The site on this bacterial methylated-DNA--protein-cysteine methyltransferase poses a mixed chemical problem: small, largely nonpolar residues lie among long, positively charged arginines. A binder has to cover such a surface while making up for the water it strips from polar groups.

Target sequence: MQLYRSTIPTPLGDMLALASDEGLCALEFTDPNRGQERLTRLNARLVRWFPPHQVVDRDTATIARTRDWLAAYFAGTAAEVGNLPLDMRGAPFEKRVWTALRTIPPGQTTSYGAIAQALGRTGASRAVGAANGANPIAIIVPCHRVIGSSGSLTGYGGGLDRKTWLIEHERRWRREPQASLF

The binder is a 73-residue miniprotein that starts as: SAEERLRAVKASPEMKRVFRRLINRFGDSPSGFEQFQRVLMEQQGLSADDAIDAFEHFFDVYNADERRRRGLN

Predicted complex (target, then binder):
Amino acid sequence: MQLYRSTIPTPLGDMLALASDEGLCALEFTDPNRGQERLTRLNARLVRWFPPHQVVDRDTATIARTRDWLAAYFAGTAAEVGNLPLDMRGAPFEKRVWTALRTIPPGQTTSYGAIAQALGRTGASRAVGAANGANPIAIIVPCHRVIGSSGSLTGYGGGLDRKTWLIEHERRWRREPQASLF
Amino acid sequence: SAEERLRAVKASPEMKRVFRRLINRFGDSPSGFEQFQRVLMEQQGLSADDAIDAFEHFFDVYNADERRRRGLN
């Protein structure tokens, strides 16, 4: 199968977007200083979940819609992603976690434990954390909105500054009183 | 039965050693989790749900062992 690849510049750095004919497969930051582990993991995921594949550098309608949404998101004017097709492949548990992430509104956060409980898997907070960290579609699937610590398997490697920025950005645009946040 | 298989895997000293080896190599990264899930499902025959339960079990065991090592000081 063909996977189409393009780079999308953002205020937080360039992002690599990959799309199949079915939809957006990956959206990840390519920071040169922190990107090597992420790129290695991405390549392993493509071999596992999209075999056989060929990567072609080409802009597509899916990637263009992704670019337009990201521009609106960073401008603080983002609406819902609408019907942007996502081709998210992974283990069944990972996909359940990623689906649950998409229900967290911008400017709000939840915990790994709360997600585990919502999935009927109370006690699986570390597994939720690992699935959260394995999210292939940053921002659109809002893994940055999950907070809390348990010696997390997701790791904060290189992502904490961006995670904090994204949360505060969304709070500014969705401002409402937050008694628990002060 | 599936319940018997899960119990046997949780009690397995070999699986405890595999888990510790993966933590030592990968830390708490998503790669380590994914590798252990593959071992549990493909080699030990666990369902995806039972593999999650086994992972949490071995992580709890690992953390308890580490607390004991540190708590001896």

All structures and binding effects described here are predicted by a model, and experiments might show something different. Each round makes one or two substitutions in the binder and compares the variant with the parent sequence, the best design up to that point.

## Round 1: Position 56

Glutamate 56, in the binder's fourth helix, changes to lysine. The glutamate touches target Ala124 and Arg126 and hydrogen-bonds to the backbone of Arg126 and Ala127. The substitution is predicted to weaken binding. No reliable bound arrangement emerges, probably because lysine cannot accept those hydrogen bonds and brings positive charge near an arginine.

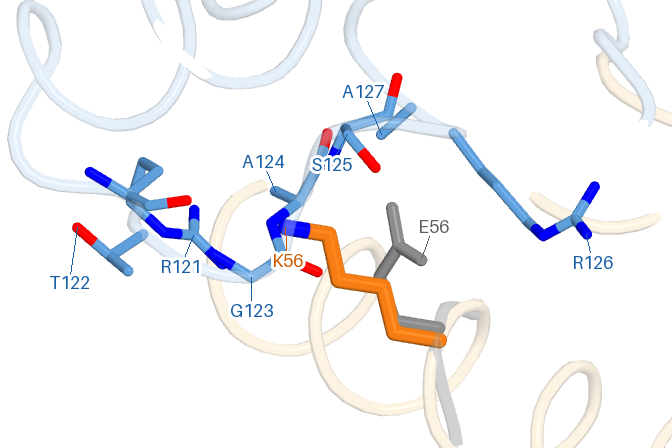
Glutamate 56 (gray) to lysine (orange), overlaid on the parent pose, with target residues including Ala124, Arg126 and Ala127 in blue. These views use one predicted model apiece and draw its polar contacts as dashes; the text follows the consensus of the predictions, so the two can differ.

## Round 2: Positions 30 and 52

Proline 30 to aspartate, in the third helix, accompanies isoleucine 52 to valine, in the fourth. The proline rests on target Gly133 and Ala134, the isoleucine on Phe93, Arg121 and Ala127. This variant is expected to be a weaker binder. Its placement is uncertain, and either change could be responsible.

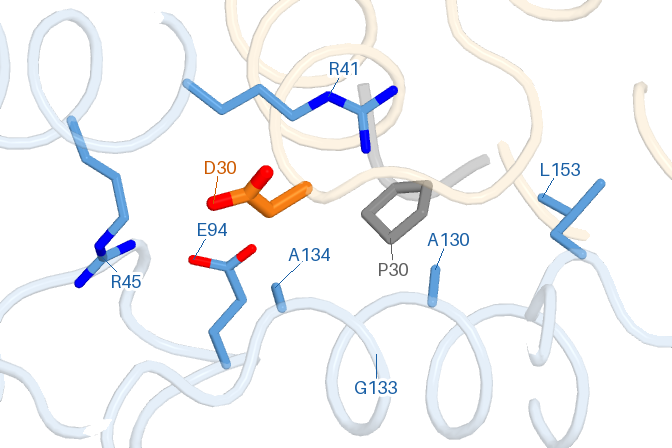
Proline 30 to aspartate, with target Gly133 and Ala134.

## Round 3: Position 52

Isoleucine 52 to valine now comes alone, trimming the side chain that meets target Phe93, Arg121 and Ala127. It is predicted to be tolerated, without benefit, so the parent sequence stays. Valine loses Ala127, while binder Glu42 gains a salt bridge to target Arg48 and binder Ala48 reaches target Pro92. Asp30 therefore looks like the liability in round 2.

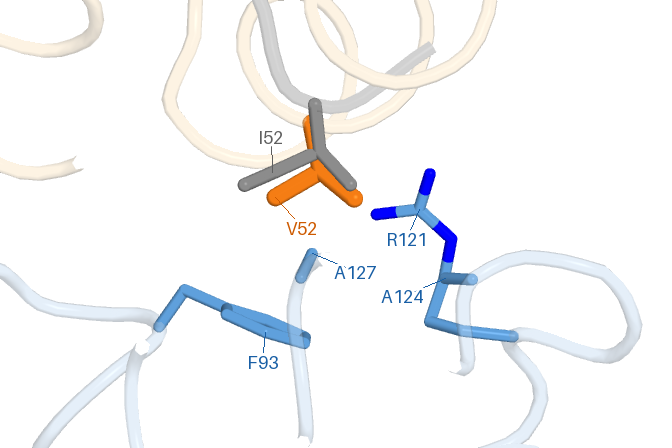
Isoleucine 52 to valine, with target Phe93, Arg121 and Ala127.

## Round 4: Positions 33 and 38

The third helix takes phenylalanine 33 to tryptophan and arginine 38 to glutamate. The phenylalanine covers target Ala127 and Ala130, and the arginine lies against the like-charged target Arg48. Together they are predicted to be harmful. The variant cannot be placed reliably; tryptophan may be too bulky, but its effect is not isolated.

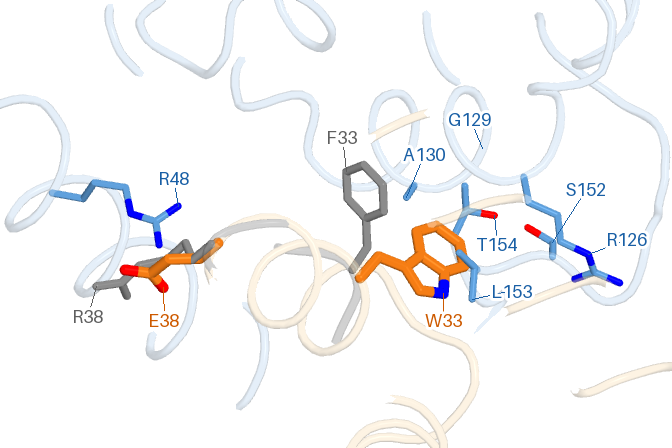
Phenylalanine 33 to tryptophan and arginine 38 to glutamate, overlaid on the parent pose near target Arg48 and Ala130.

## Round 5: Positions 38 and 55

Arginine 38 to glutamate, beside target Arg48, is now paired with phenylalanine 55 to tyrosine, where the fourth helix touches target Arg126, Ala127 and Leu153. The modelled interaction gets stronger, and both substitutions enter the parent sequence. Glu38 forms a salt bridge with Arg48, plausibly turning repulsion into attraction. Tyr55 keeps Arg126 and Ala127, although it and binder Asp28 and Phe59 all lose Leu153. Neither substitution can take the credit from this round alone.

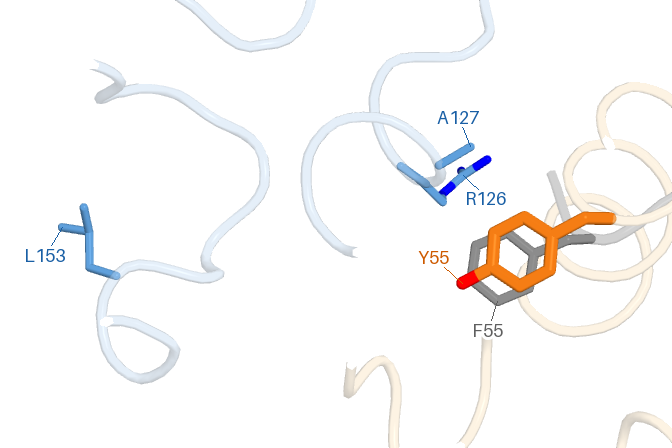
Phenylalanine 55 to tyrosine, with target Arg126, Ala127 and Leu153.

## Round 6: Positions 30 and 59

Proline 30 to aspartate, over target Gly133 and Ala134, joins phenylalanine 59 to histidine, where the fourth helix leans on target Arg126. The combination is predicted to be very damaging. No dependable complex results, which fits a cost for placing charge at position 30, though histidine may contribute.

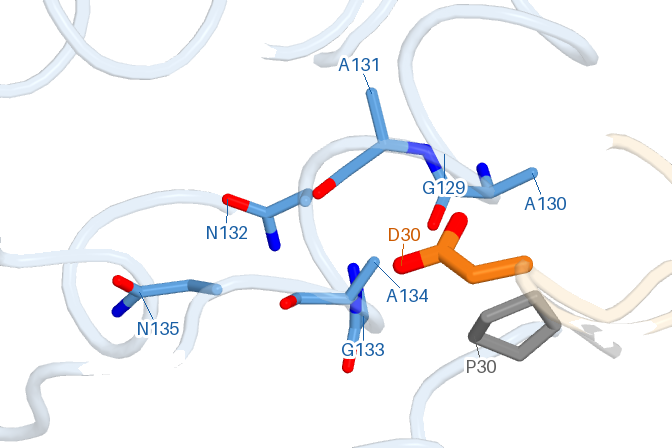
Proline 30 to aspartate, overlaid on the parent pose by target Gly133 and Ala134.

## Round 7: Position 56

Glutamate 56 to aspartate shortens a side chain that now forms a salt bridge with target Arg126 besides its backbone hydrogen bonds. The modelled interaction gets much weaker, and the binder's position becomes uncertain. Since the charge is unchanged, reach seems to matter.

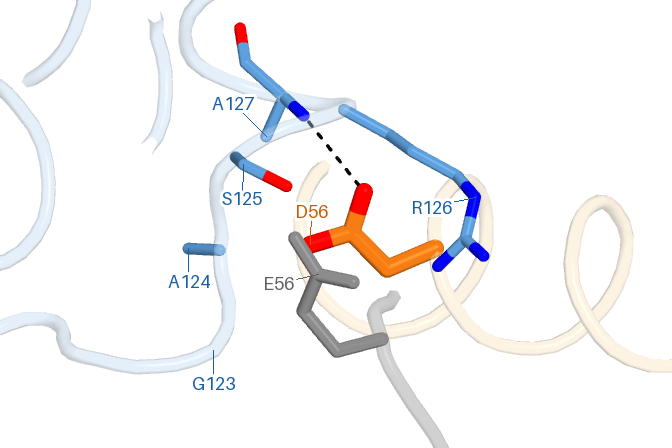
Glutamate 56 to aspartate, with target Ala124, Arg126 and Ala127.

## Round 8: Position 56 again

Glutamate 56 to asparagine puts a neutral amide at the same contact with target Arg126 and Ala127. This is expected to be a far weaker binder. It finds no convincing pose, presumably lacking both the reach and the charge.

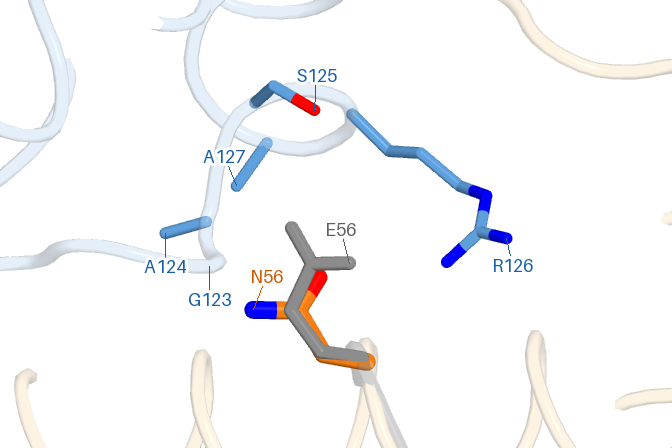
Glutamate 56 to asparagine, overlaid on the parent pose beside target Arg126 and Ala127.

## Round 9: Position 55

Tyrosine 55 to phenylalanine removes the hydroxyl from the ring lying against target Arg126 and Ala127. The reversal is predicted to weaken binding. Both rings touch the same residues, so the contacts do not explain tyrosine's advantage.

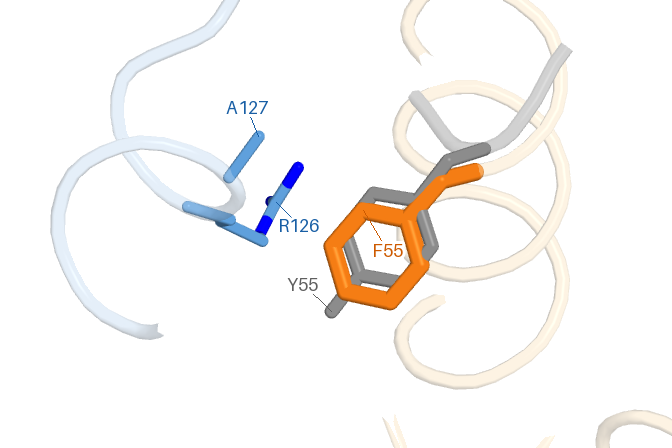
Tyrosine 55 to phenylalanine, with target Arg126 and Ala127.

## Round 10: Position 33

Phenylalanine 33 to valine shrinks the group covering target Ala127 and Ala130. It is predicted to be severely harmful, leaving no trustworthy pose. Alanines project so little that the binder probably has to supply the bulk here.

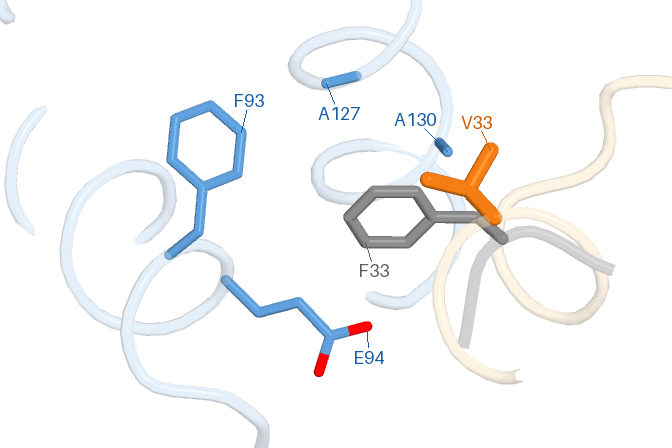
Phenylalanine 33 to valine, overlaid on the parent pose near target Ala127 and Ala130.

## Round 11: Positions 52 and 56

Isoleucine 52 to glutamate alters the contact with target Phe93, Arg121 and Ala127, while glutamate 56 to tyrosine replaces the acid bonded to Arg126 and Ala127. Binding is predicted to weaken sharply. No clear arrangement emerges; burying a charge and losing the backbone hydrogen bonds are both plausible causes.

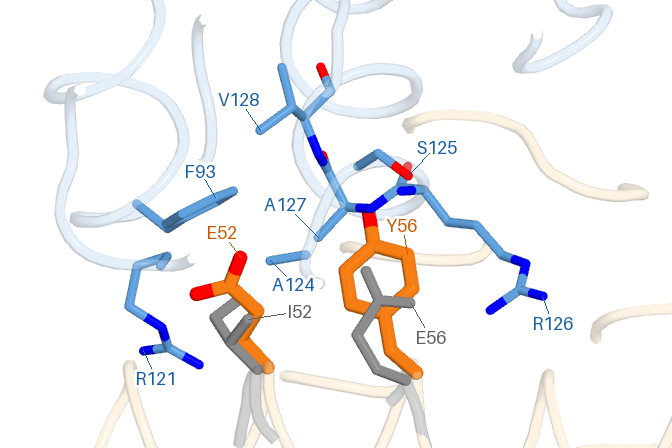
Isoleucine 52 to glutamate and glutamate 56 to tyrosine, overlaid on the parent pose with target Phe93, Arg121 and Arg126.

## Round 12: Position 48

Alanine 48 to serine adds a hydroxyl at a position in the binder's fourth helix that has no consistent target contact. The substitution is predicted to be highly advantageous and joins the parent sequence. Ser48 sits against target Pro92 and hydrogen-bonds to the backbone of Phe93, probably providing a new anchor with little added bulk.

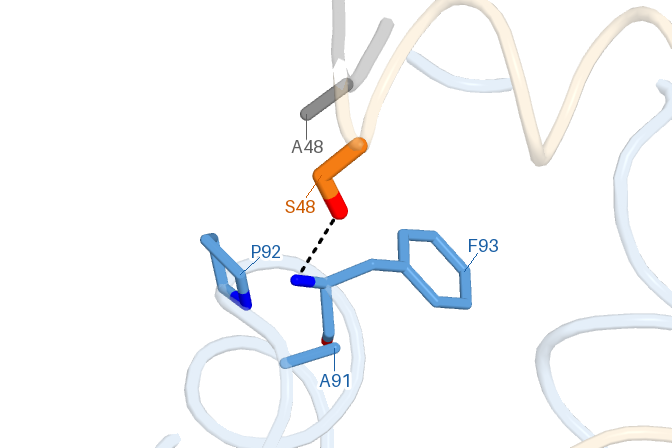
Alanine 48 to serine, with target Ala91, Pro92 and Phe93.

## Round 13: Position 30

Proline 30 to asparagine replaces the ring resting on target Gly133 and Ala134. The modelled interaction gets far weaker, with no settled placement. Together with the aspartate variants, this suggests that the patch prefers a compact, nonpolar partner, or that proline's rigidity helps shape the binder.

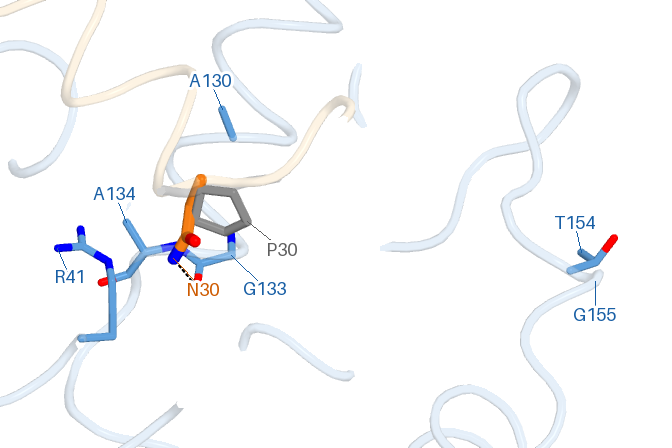
Proline 30 to asparagine, with target Ala130, Gly133 and Ala134.

## Round 14: Positions 34 and 53

Glutamate 34 to aspartate comes with aspartate 53 to serine. The glutamate, in the third helix, pairs with target Arg45 close to the like-charged Glu94; the aspartate, in the fourth, pairs with target Arg121. The result is expected to be a much weaker binder. Asp34 bridges to target Arg41 and Arg45, but Ser53 only grazes Arg121, and binder Phe33 loses target Ala127. These losses may outweigh the gains, though neither substitution is isolated.

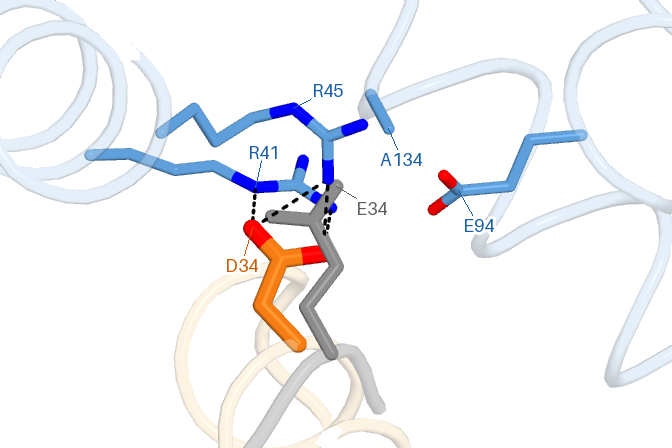
Glutamate 34 to aspartate, with target Arg41, Arg45 and Glu94.

## Round 15: Position 52

Isoleucine 52 to valine returns at the contact with target Phe93, Arg121 and Ala127, now alongside binder Glu38, Ser48 and Tyr55. It is predicted to be helpful and is carried forward. Unlike in round 3, valine keeps all these partners, while binder Glu34 reaches target Ala134 and binder Met41 reaches target Ala91. In this background, the smaller side chain may let the helices settle closer to the target.

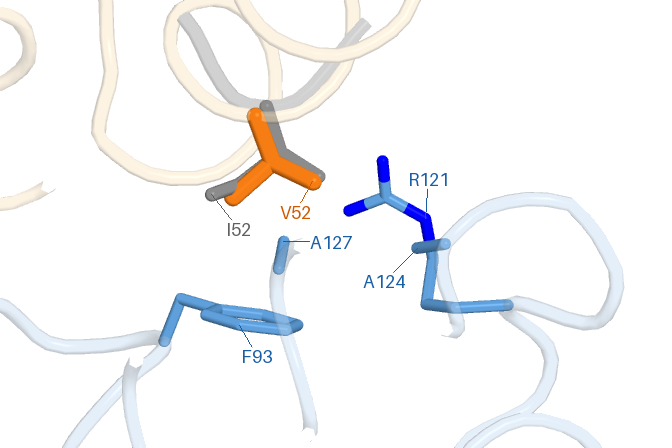
Isoleucine 52 to valine, among target Phe93, Arg121, Ala124 and Ala127.

## Round 16: Position 52 again

Valine 52 to tyrosine introduces a ring against target Phe93, Arg121 and Ala127. This is predicted to weaken binding greatly. Tyrosine reaches target Ala130 and Ala131 and hydrogen-bonds to Glu94, but it leaves Arg121, and the binder shifts, pulling its Pro30 off target Gly133 and Ala134. The ring apparently gains local contacts at the expense of the overall fit.

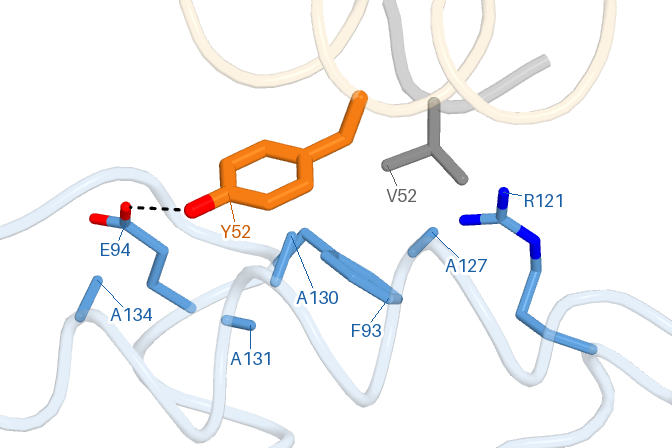
Valine 52 to tyrosine, with target Phe93, Glu94, Ala130 and Ala131.

## Round 17: Positions 34 and 38

Glutamate 34 to phenylalanine and glutamate 38 to glutamine remove two acids. The first pairs with target Arg45 and touches Glu94 and Ala134; the second by now simply rests against target Arg48. The pair is predicted to be very harmful. Phe34 lies on target Ala44, Arg45 and Arg48, and Gln38 stays on Arg48. Despite new contacts elsewhere, losing negative charge beside these arginines is a likely cost.

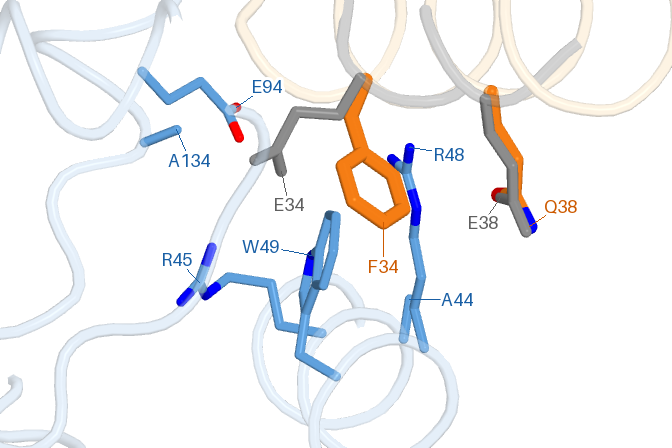
Glutamate 34 to phenylalanine and glutamate 38 to glutamine, with target Ala44, Arg45 and Arg48.

## Round 18: Positions 31 and 56

Serine 31 to tyrosine enlarges a third-helix residue that only brushes target Arg41, and glutamate 56 to proline replaces the acid bonded to target Arg126 and Ala127. The modelled interaction gets much weaker. Tyr31 leans on Arg41, but Pro56 makes no lasting target contact. Losing the glutamate probably dominates, and proline may also distort the helix.

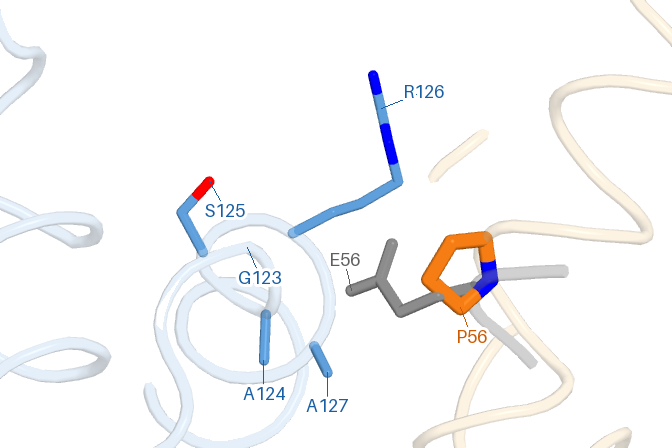
Glutamate 56 to proline, with target Ala124, Arg126 and Ala127.

## What the predictions favor

The best design carries arginine 38 to glutamate, alanine 48 to serine, isoleucine 52 to valine and phenylalanine 55 to tyrosine. It is expected to be a far stronger binder than the start, and its interface is modelled with confidence.

Final sequence: SAEERLRAVKASPEMKRVFRRLINRFGDSPSGFEQFQEVLMEQQGLSSDDAVDAYEHFFDVYNADERRRRGLN

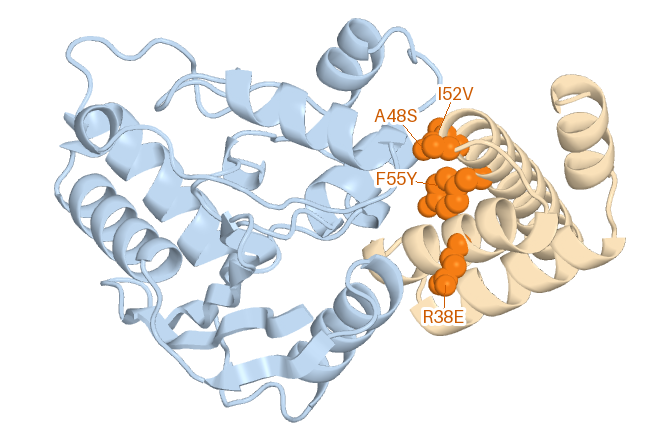
The final complex, with the target pale blue, the binder pale orange and side chains that differ from the start as orange spheres.

The predictions favor a binder that hydrogen-bonds to the target's backbone, with a full-length glutamate at position 56 reaching Arg126 and Ala127 and a serine at 48 reaching Phe93. They also favor closely sized packing groups: proline at 30, phenylalanine at 33, a small branched valine at 52 and tyrosine at 55. Around these, acids at binder positions 34, 38, 49, 53 and 60 face the target's arginines, although their individual contributions are not isolated.

The models disfavor every replacement tried for binder Glu56, even aspartate, as well as polar residues at 30, a small side chain at 33 and a bulky ring at 52. Added contacts are expected to bring little when they cost the binder an existing anchor or its overall fit.